# Designing a minibinder against a YdeI/OmpD-associated protein

The target was a YdeI/OmpD-associated family protein from Bacilli.

Target sequence: MVHVEDLKQYLSKNGELLEKYNQLTFGYQKDWARYVYSAKRKETQEKRLLEMETVLGEGFKSMELYRQSKN

Starting binder: SAEDARKVRVLISLMKRLYGKVKALEQEQLQKSAKLAGQLKKLAKKIKKAIQTAQQLVKDGAATPKIVKKLRKFPKASIDRYIALFAAAQ

Predicted starting complex, target first:
Amino acid sequence: MVHVEDLKQYLSKNGELLEKYNQLTFGYQKDWARYVYSAKRKETQEKRLLEMETVLGEGFKSMELYRQSKN
Amino acid sequence: SAEDARKVRVLISLMKRLYGKVKALEQEQLQKSAKLAGQLKKLAKKIKKAIQTAQQLVKDGAATPKIVKKLRKFPKASIDRYIALFAAAQ
């Protein structure tokens, strides 16, 4: 929850991605925030942010749904 | 097809964002590590060329599922390279 606003601030640089994130249910929003910010190393957080941008940019709500689309 | 072109435009958007991140890190490293700044400059050049190629595919209406699949490999490799350079800059 606390970190959901951090993700929204991060995504504010890209209105399309911010819109896609805002359209997610709160559960999906929390899952992304936890995934990104549970990492302790900054480079891991950076990698997870780019993964999120890729997944949202392709129109998927979660990492799991994205991976399933690749099977 | 129009669906393939849309997928290429999504990849272009990703590469443009990555390009911006690479250039920002390059600028930060100019005063700290000339070697790292040089590596970032080379990566930025490769990403810019890939963006130009992808933009031309959309303009020409040449996007196909095979081309989209091949193109997706480049952003993945570039992200991995960027993250390695990001880690080295920390």

Every structure and outcome here was computed by a predictive model, and none was measured at the bench.

## The binder's first and third helices

We began in the binder's first helix, changing lysine 21 to leucine. The lysine had hydrogen-bonded to the target's Tyr10, formed a salt bridge with Glu46 and rested against Leu50. Predicted binding was far weaker than for the starting design, which remained the incumbent. The model could not place this binder reliably, perhaps because leucine can supply neither polar interaction.

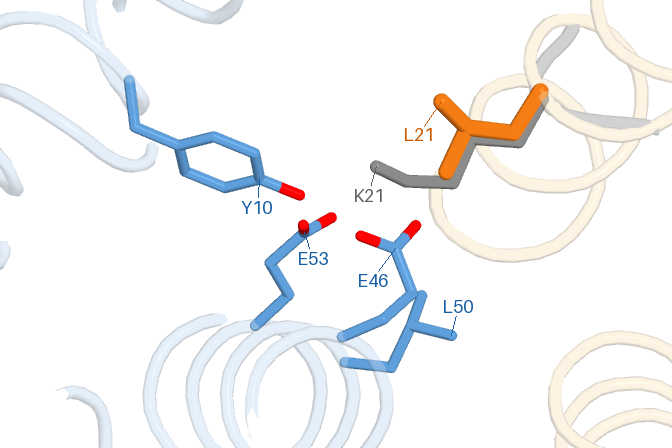
Lysine 21 to leucine, overlaid on the earlier pose, with the old side chain gray, the new one orange, and target Tyr10, Glu46, Leu50 and Glu53 blue. The close-ups each come from a single predicted structure, whose polar contacts are dashed; a bond that most other predictions lack is treated as absent in the text.

In the third helix, we changed proline 75 to histidine. The proline had made no consistent contact with the target. Computed binding went up sharply, and this design became the incumbent. His75 lay against the target's Thr54, which the binder's Leu14 now also reached. The longer side chain probably filled unused space, and removing a proline may have steadied the helix.

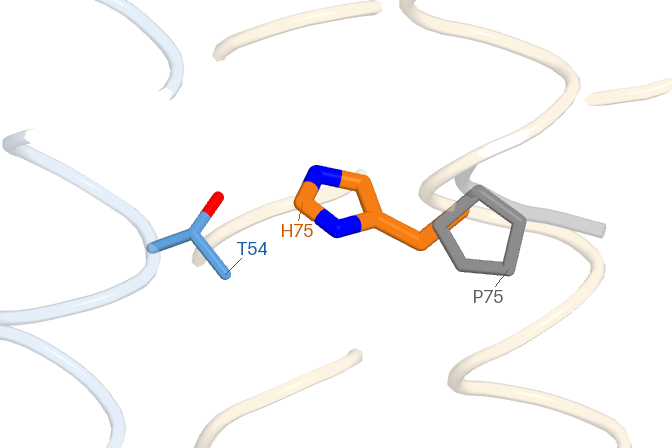
Proline 75 to histidine, beside target Thr54.

Farther along that helix came phenylalanine 86 to arginine, replacing a ring that had covered the target's Lys42, Glu43 and Glu46. The modelled interaction got much weaker. Arg86 touched only Glu46, forming a salt bridge, and binder Asp80 paired with target Lys47. However, binder Lys21 lost its own bridge to Glu46, and binder Leu18 left target Leu50. Arginine may have competed with Lys21 while giving up the ring's broad coverage.

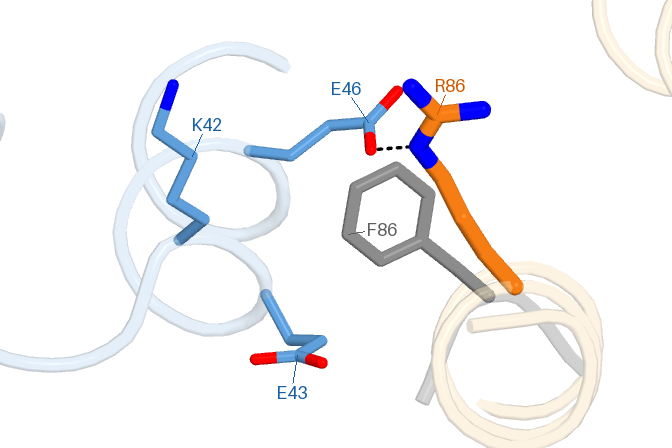
Phenylalanine 86 to arginine, with target Lys42, Glu43 and Glu46.

Back in the first helix, we changed valine 10 to threonine. The valine had sat against the target's Gly57 and Glu58. Predicted binding hardly moved, so the incumbent stayed. Thr10 kept only the Glu58 contact, but its similar size and branching probably made it an adequate substitute.

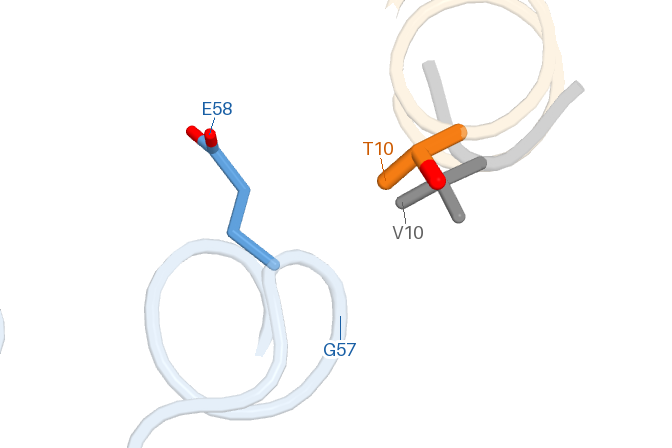
Valine 10 to threonine, near target Gly57 and Glu58.

## Around the target's Glu46

The next design changed phenylalanine 86 to leucine, again replacing the ring over target Lys42, Glu43 and Glu46. Computed binding held about level, and we kept phenylalanine. Leucine still touched both glutamates, although the Lys42 contact disappeared, as did binder Tyr82's hydrogen bond to Glu46. A smaller nonpolar side chain apparently sufficed.

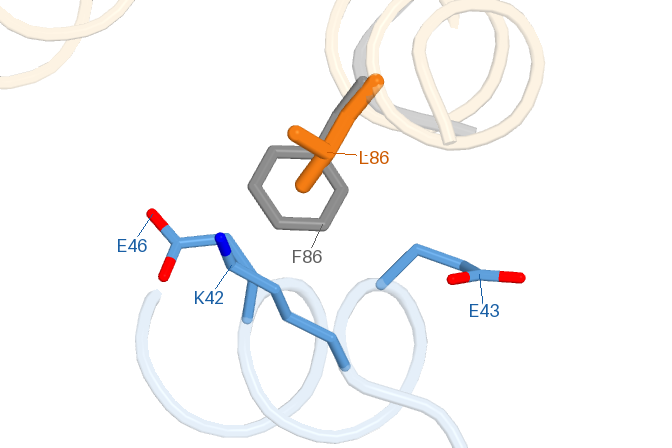
Phenylalanine 86 to leucine, facing target Lys42, Glu43 and Glu46.

We then changed isoleucine 79 to leucine, where the third helix met the target's Leu50. This mutation was predicted to diminish binding. Leu79 still touched Leu50, but binder Leu18 no longer did. The two side chains are isomers, so the likely cause was shape: moving the branch point may have disturbed a close hydrophobic fit.

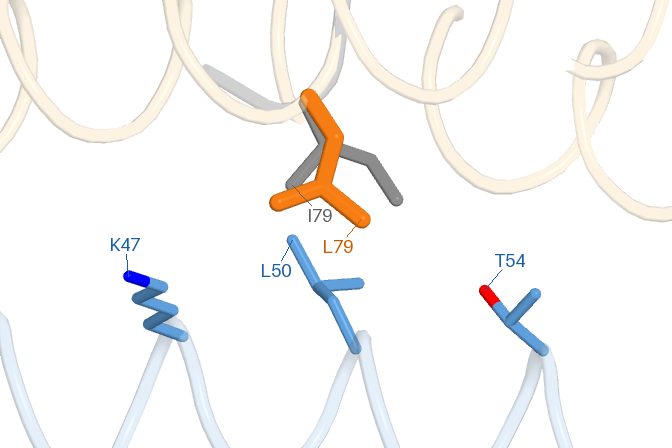
Isoleucine 79 to leucine, with target Lys47, Leu50 and Thr54.

At the binder's C-terminus, we changed glutamine 90 to asparagine. The glutamine had only grazed target Lys42 and Glu43. Expected affinity was essentially unchanged, and the incumbent stood. The shorter asparagine made no lasting contact, suggesting that this end contributed little.

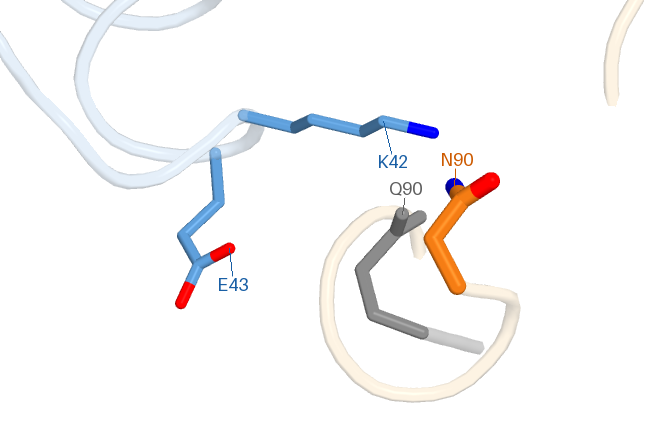
Glutamine 90 to asparagine, near target Lys42 and Glu43.

Another design changed lysine 21 to proline. In the incumbent, the lysine lay against target Tyr10 and Leu50, hydrogen-bonding to the tyrosine and pairing with Glu46. The modelled interaction got weaker. Pro21 merely brushed Glu46, while binder Arg72 gained a contact with target Lys70. Losing the lysine's reach and charged tip probably accounted for the decline.

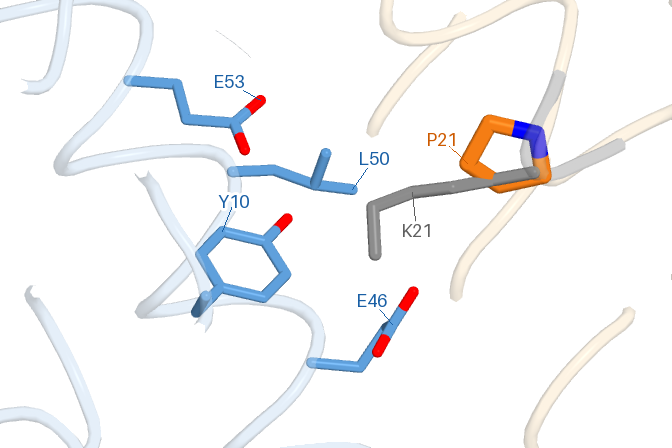
Lysine 21 to proline, with target Tyr10, Glu46, Leu50 and Glu53.

Changing phenylalanine 86 to tyrosine added a hydroxyl to the ring that spanned target Lys42, Glu43 and Glu46. Predicted binding was about the same, and phenylalanine stayed. Tyr86 preserved those contacts, so the ring seemed to do the work, with no evident benefit from the hydroxyl.

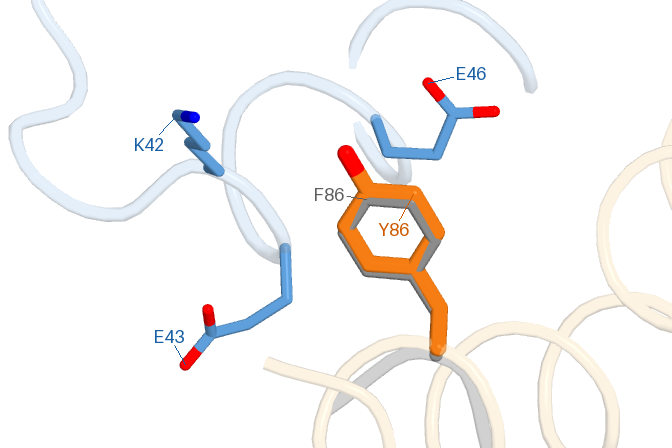
Phenylalanine 86 to tyrosine, against target Lys42, Glu43 and Glu46.

Next was lysine 21 to tryptophan, replacing the side chain that linked target Tyr10, Glu46 and Leu50. This mutation was expected to reduce affinity greatly. Tryptophan touched Tyr10 and Glu46 without the hydrogen bond or salt bridge, and neither it nor binder Leu18 reached Leu50. Together with leucine and proline, it suggested that nonpolar contact could not replace lysine's amino group.

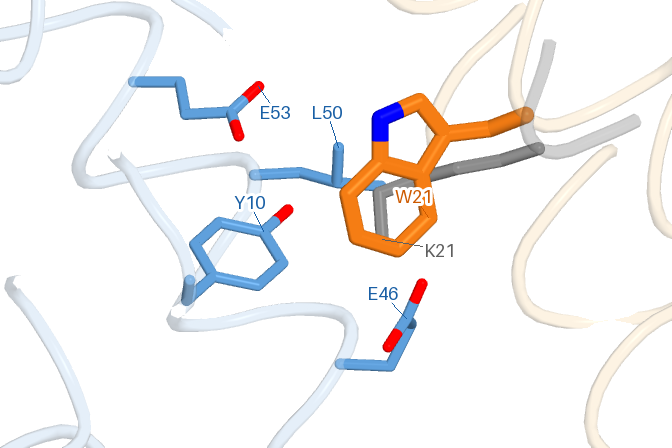
Lysine 21 to tryptophan, among target Tyr10, Glu46, Leu50 and Glu53.

## The target's surface from Leu50 to Glu58

A turn earlier in the first helix, we changed arginine 17 to asparagine. The arginine had touched the target's Asn14, Leu17 and Glu53, forming a salt bridge with the glutamate. Computed binding showed little change, and the incumbent remained. Asn17 traded these contacts for a hydrogen bond to target Asn14. Either that bond compensated, or the salt bridge had been worth little.

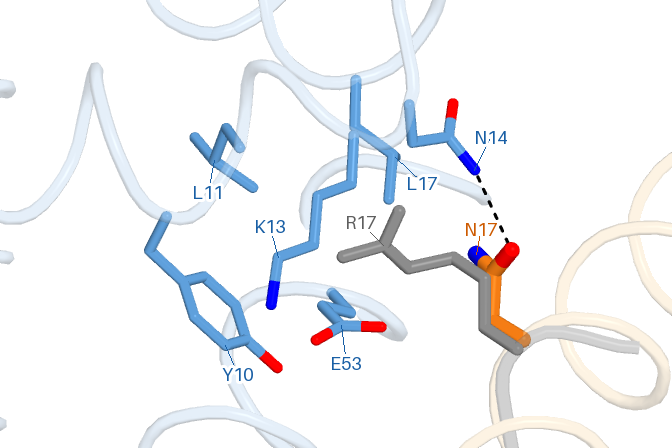
Arginine 17 to asparagine, with target Tyr10, Leu11, Lys13, Asn14, Leu17 and Glu53.

In the same helix we changed leucine 11 to phenylalanine. The leucine had no regular partner on the target. This mutation was predicted to boost binding, and the design, which also carried His75, became the incumbent. Phe11 reached target Glu58, and binder Arg72 settled against target Lys70. The larger ring probably extended the interface by covering part of the glutamate's side chain.

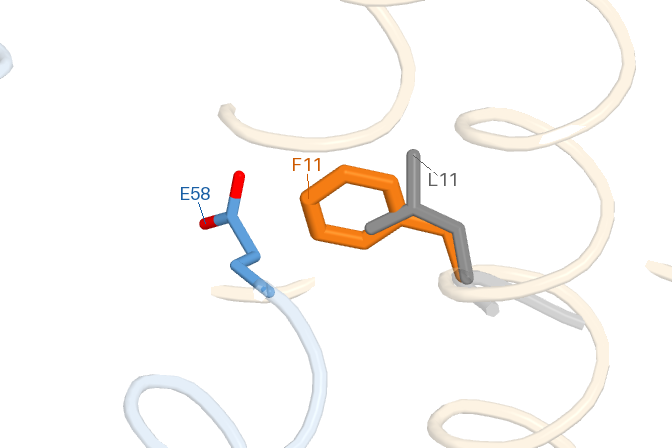
Leucine 11 to phenylalanine, beside target Glu58.

Next door, valine 10 to leucine enlarged the residue resting on target Gly57 and Glu58. Computed binding went down. Leu10 retained both contacts, but binder His75 lost touch with target Thr54. Glycine lets a neighboring helix approach closely, and the extra bulk may have nudged the binder out of position.

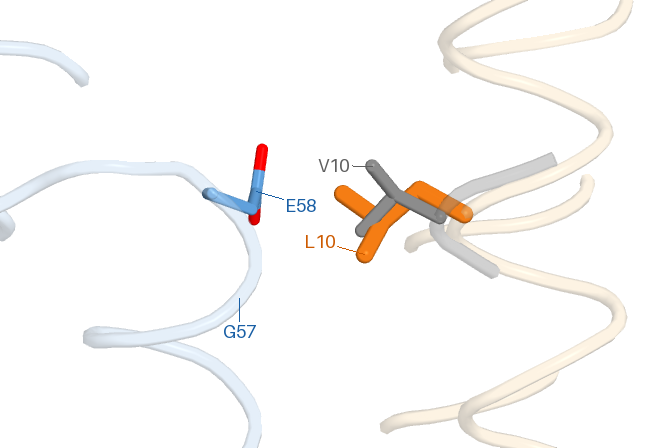
Valine 10 to leucine, against target Gly57 and Glu58.

We also changed leucine 14 to aspartate, where the first helix lay on target Glu53 and Thr54. Predicted binding was much weaker. Asp14 lost those contacts and sat near the negatively charged Glu58, while binder Lys21 came near the positively charged target Lys13. The binder's Val10, Phe11 and Arg17 lost contact with target Gly57, Glu58 and Asn14, respectively. Charge repulsion and the loss of nonpolar surface probably unsettled the helix's placement.

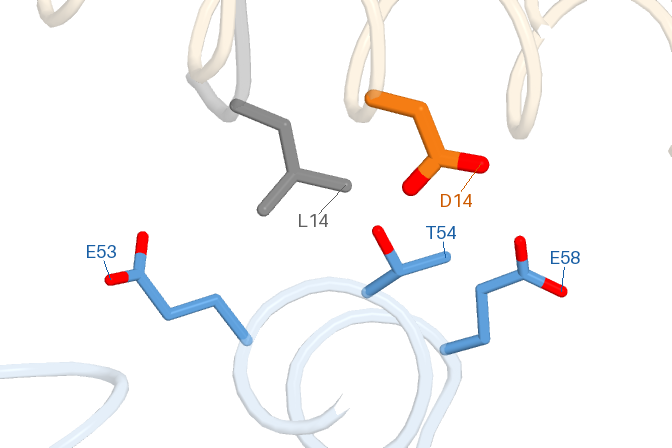
Leucine 14 to aspartate, with target Glu53, Thr54 and Glu58.

Valine 10 to lysine put a long, positive side chain where valine had touched target Gly57 and Glu58. The modelled interaction got far weaker. Lys10 touched Glu58 but formed no salt bridge and missed Gly57. Binder Lys21 no longer lay against target Tyr10, though binder Ile83 gained contact with target Leu50. Considered alongside threonine and leucine, this suggested a site suited to short, branched residues.

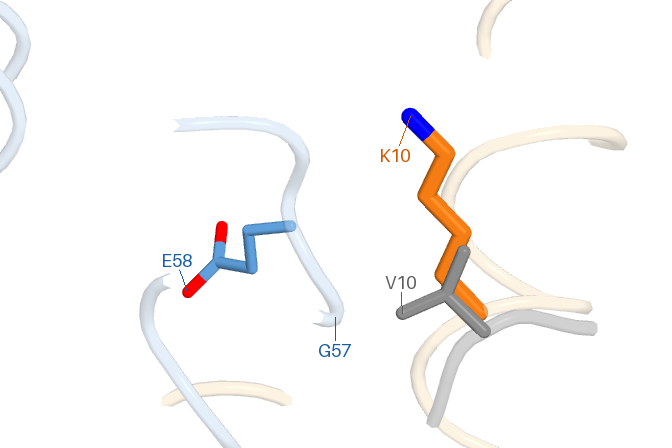
Valine 10 to lysine, near target Gly57 and Glu58.

In the third helix, isoleucine 79 to phenylalanine replaced the branched side chain on target Leu50 with a ring. Computed binding fell steeply. Phe79 touched target Lys47, Leu50 and Glu51, binder Ile83 reached Leu50, and binder Lys21 gained a salt bridge with Glu53. Yet the binder's Val10, Leu14 and Lys21 no longer lay against target Gly57, Glu53 and Tyr10, respectively. As with leucine here, a different shape seemed to disturb how the first helix sat.

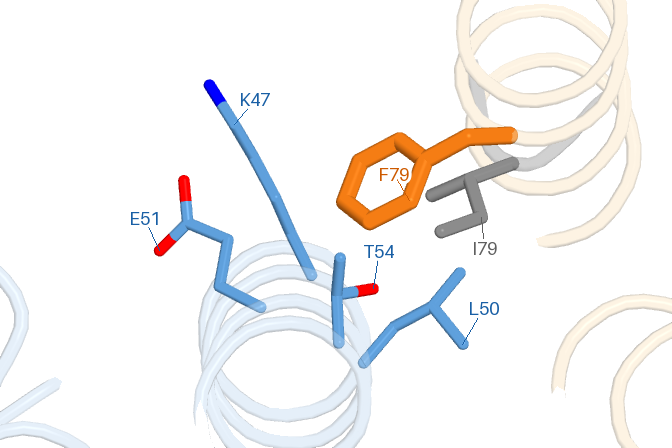
Isoleucine 79 to phenylalanine, with target Lys47, Leu50, Glu51 and Thr54.

## What the target wants

The best design combined proline 75 to histidine with leucine 11 to phenylalanine. Its predicted binding was far stronger than the starting design's, and its interface was modelled with confidence.

Final binder: SAEDARKVRVFISLMKRLYGKVKALEQEQLQKSAKLAGQLKKLAKKIKKAIQTAQQLVKDGAATPKIVKKLRKFHKASIDRYIALFAAAQ

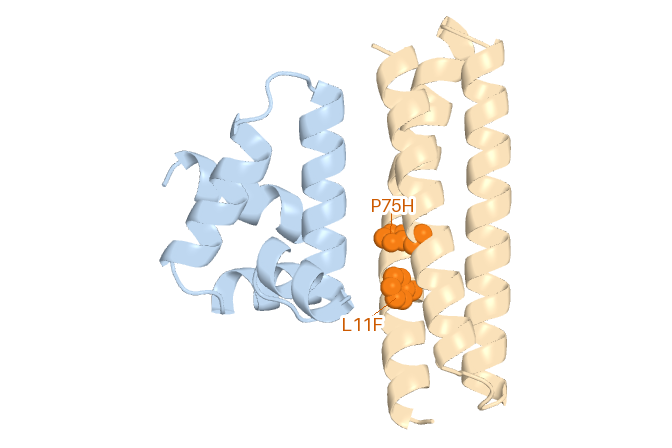
The final complex, with the target pale blue, the binder pale orange and the side chains that differ from the start as orange spheres.

The predictions favor a binder whose first and third helices meet the target from Lys42 to Glu58. Near the middle, binder Leu18, Ile79 and Tyr82 gathered around target Leu50, with isoleucine preferred at 79, although positions 18 and 82 were never varied. Beside them, the model favors lysine at binder position 21, bridging target Tyr10 and Glu46.

Toward the target's Thr54 and Glu58, the preferred binder residues are histidine at 75, phenylalanine at 11, nonpolar leucine at 14, and compact valine or threonine at 10. Both gains came from positions that had lacked a consistent contact. At the other end, binder position 86 accepts phenylalanine, tyrosine or leucine, while positions 17 and 90 tolerate asparagine.

The predictions argue against removing the charge at 21, introducing aspartate at 14 or arginine at 86, lengthening residue 10, or reshaping residue 79. Even on this highly charged target, a new salt bridge did not ensure stronger predicted binding when established contacts were lost along the way.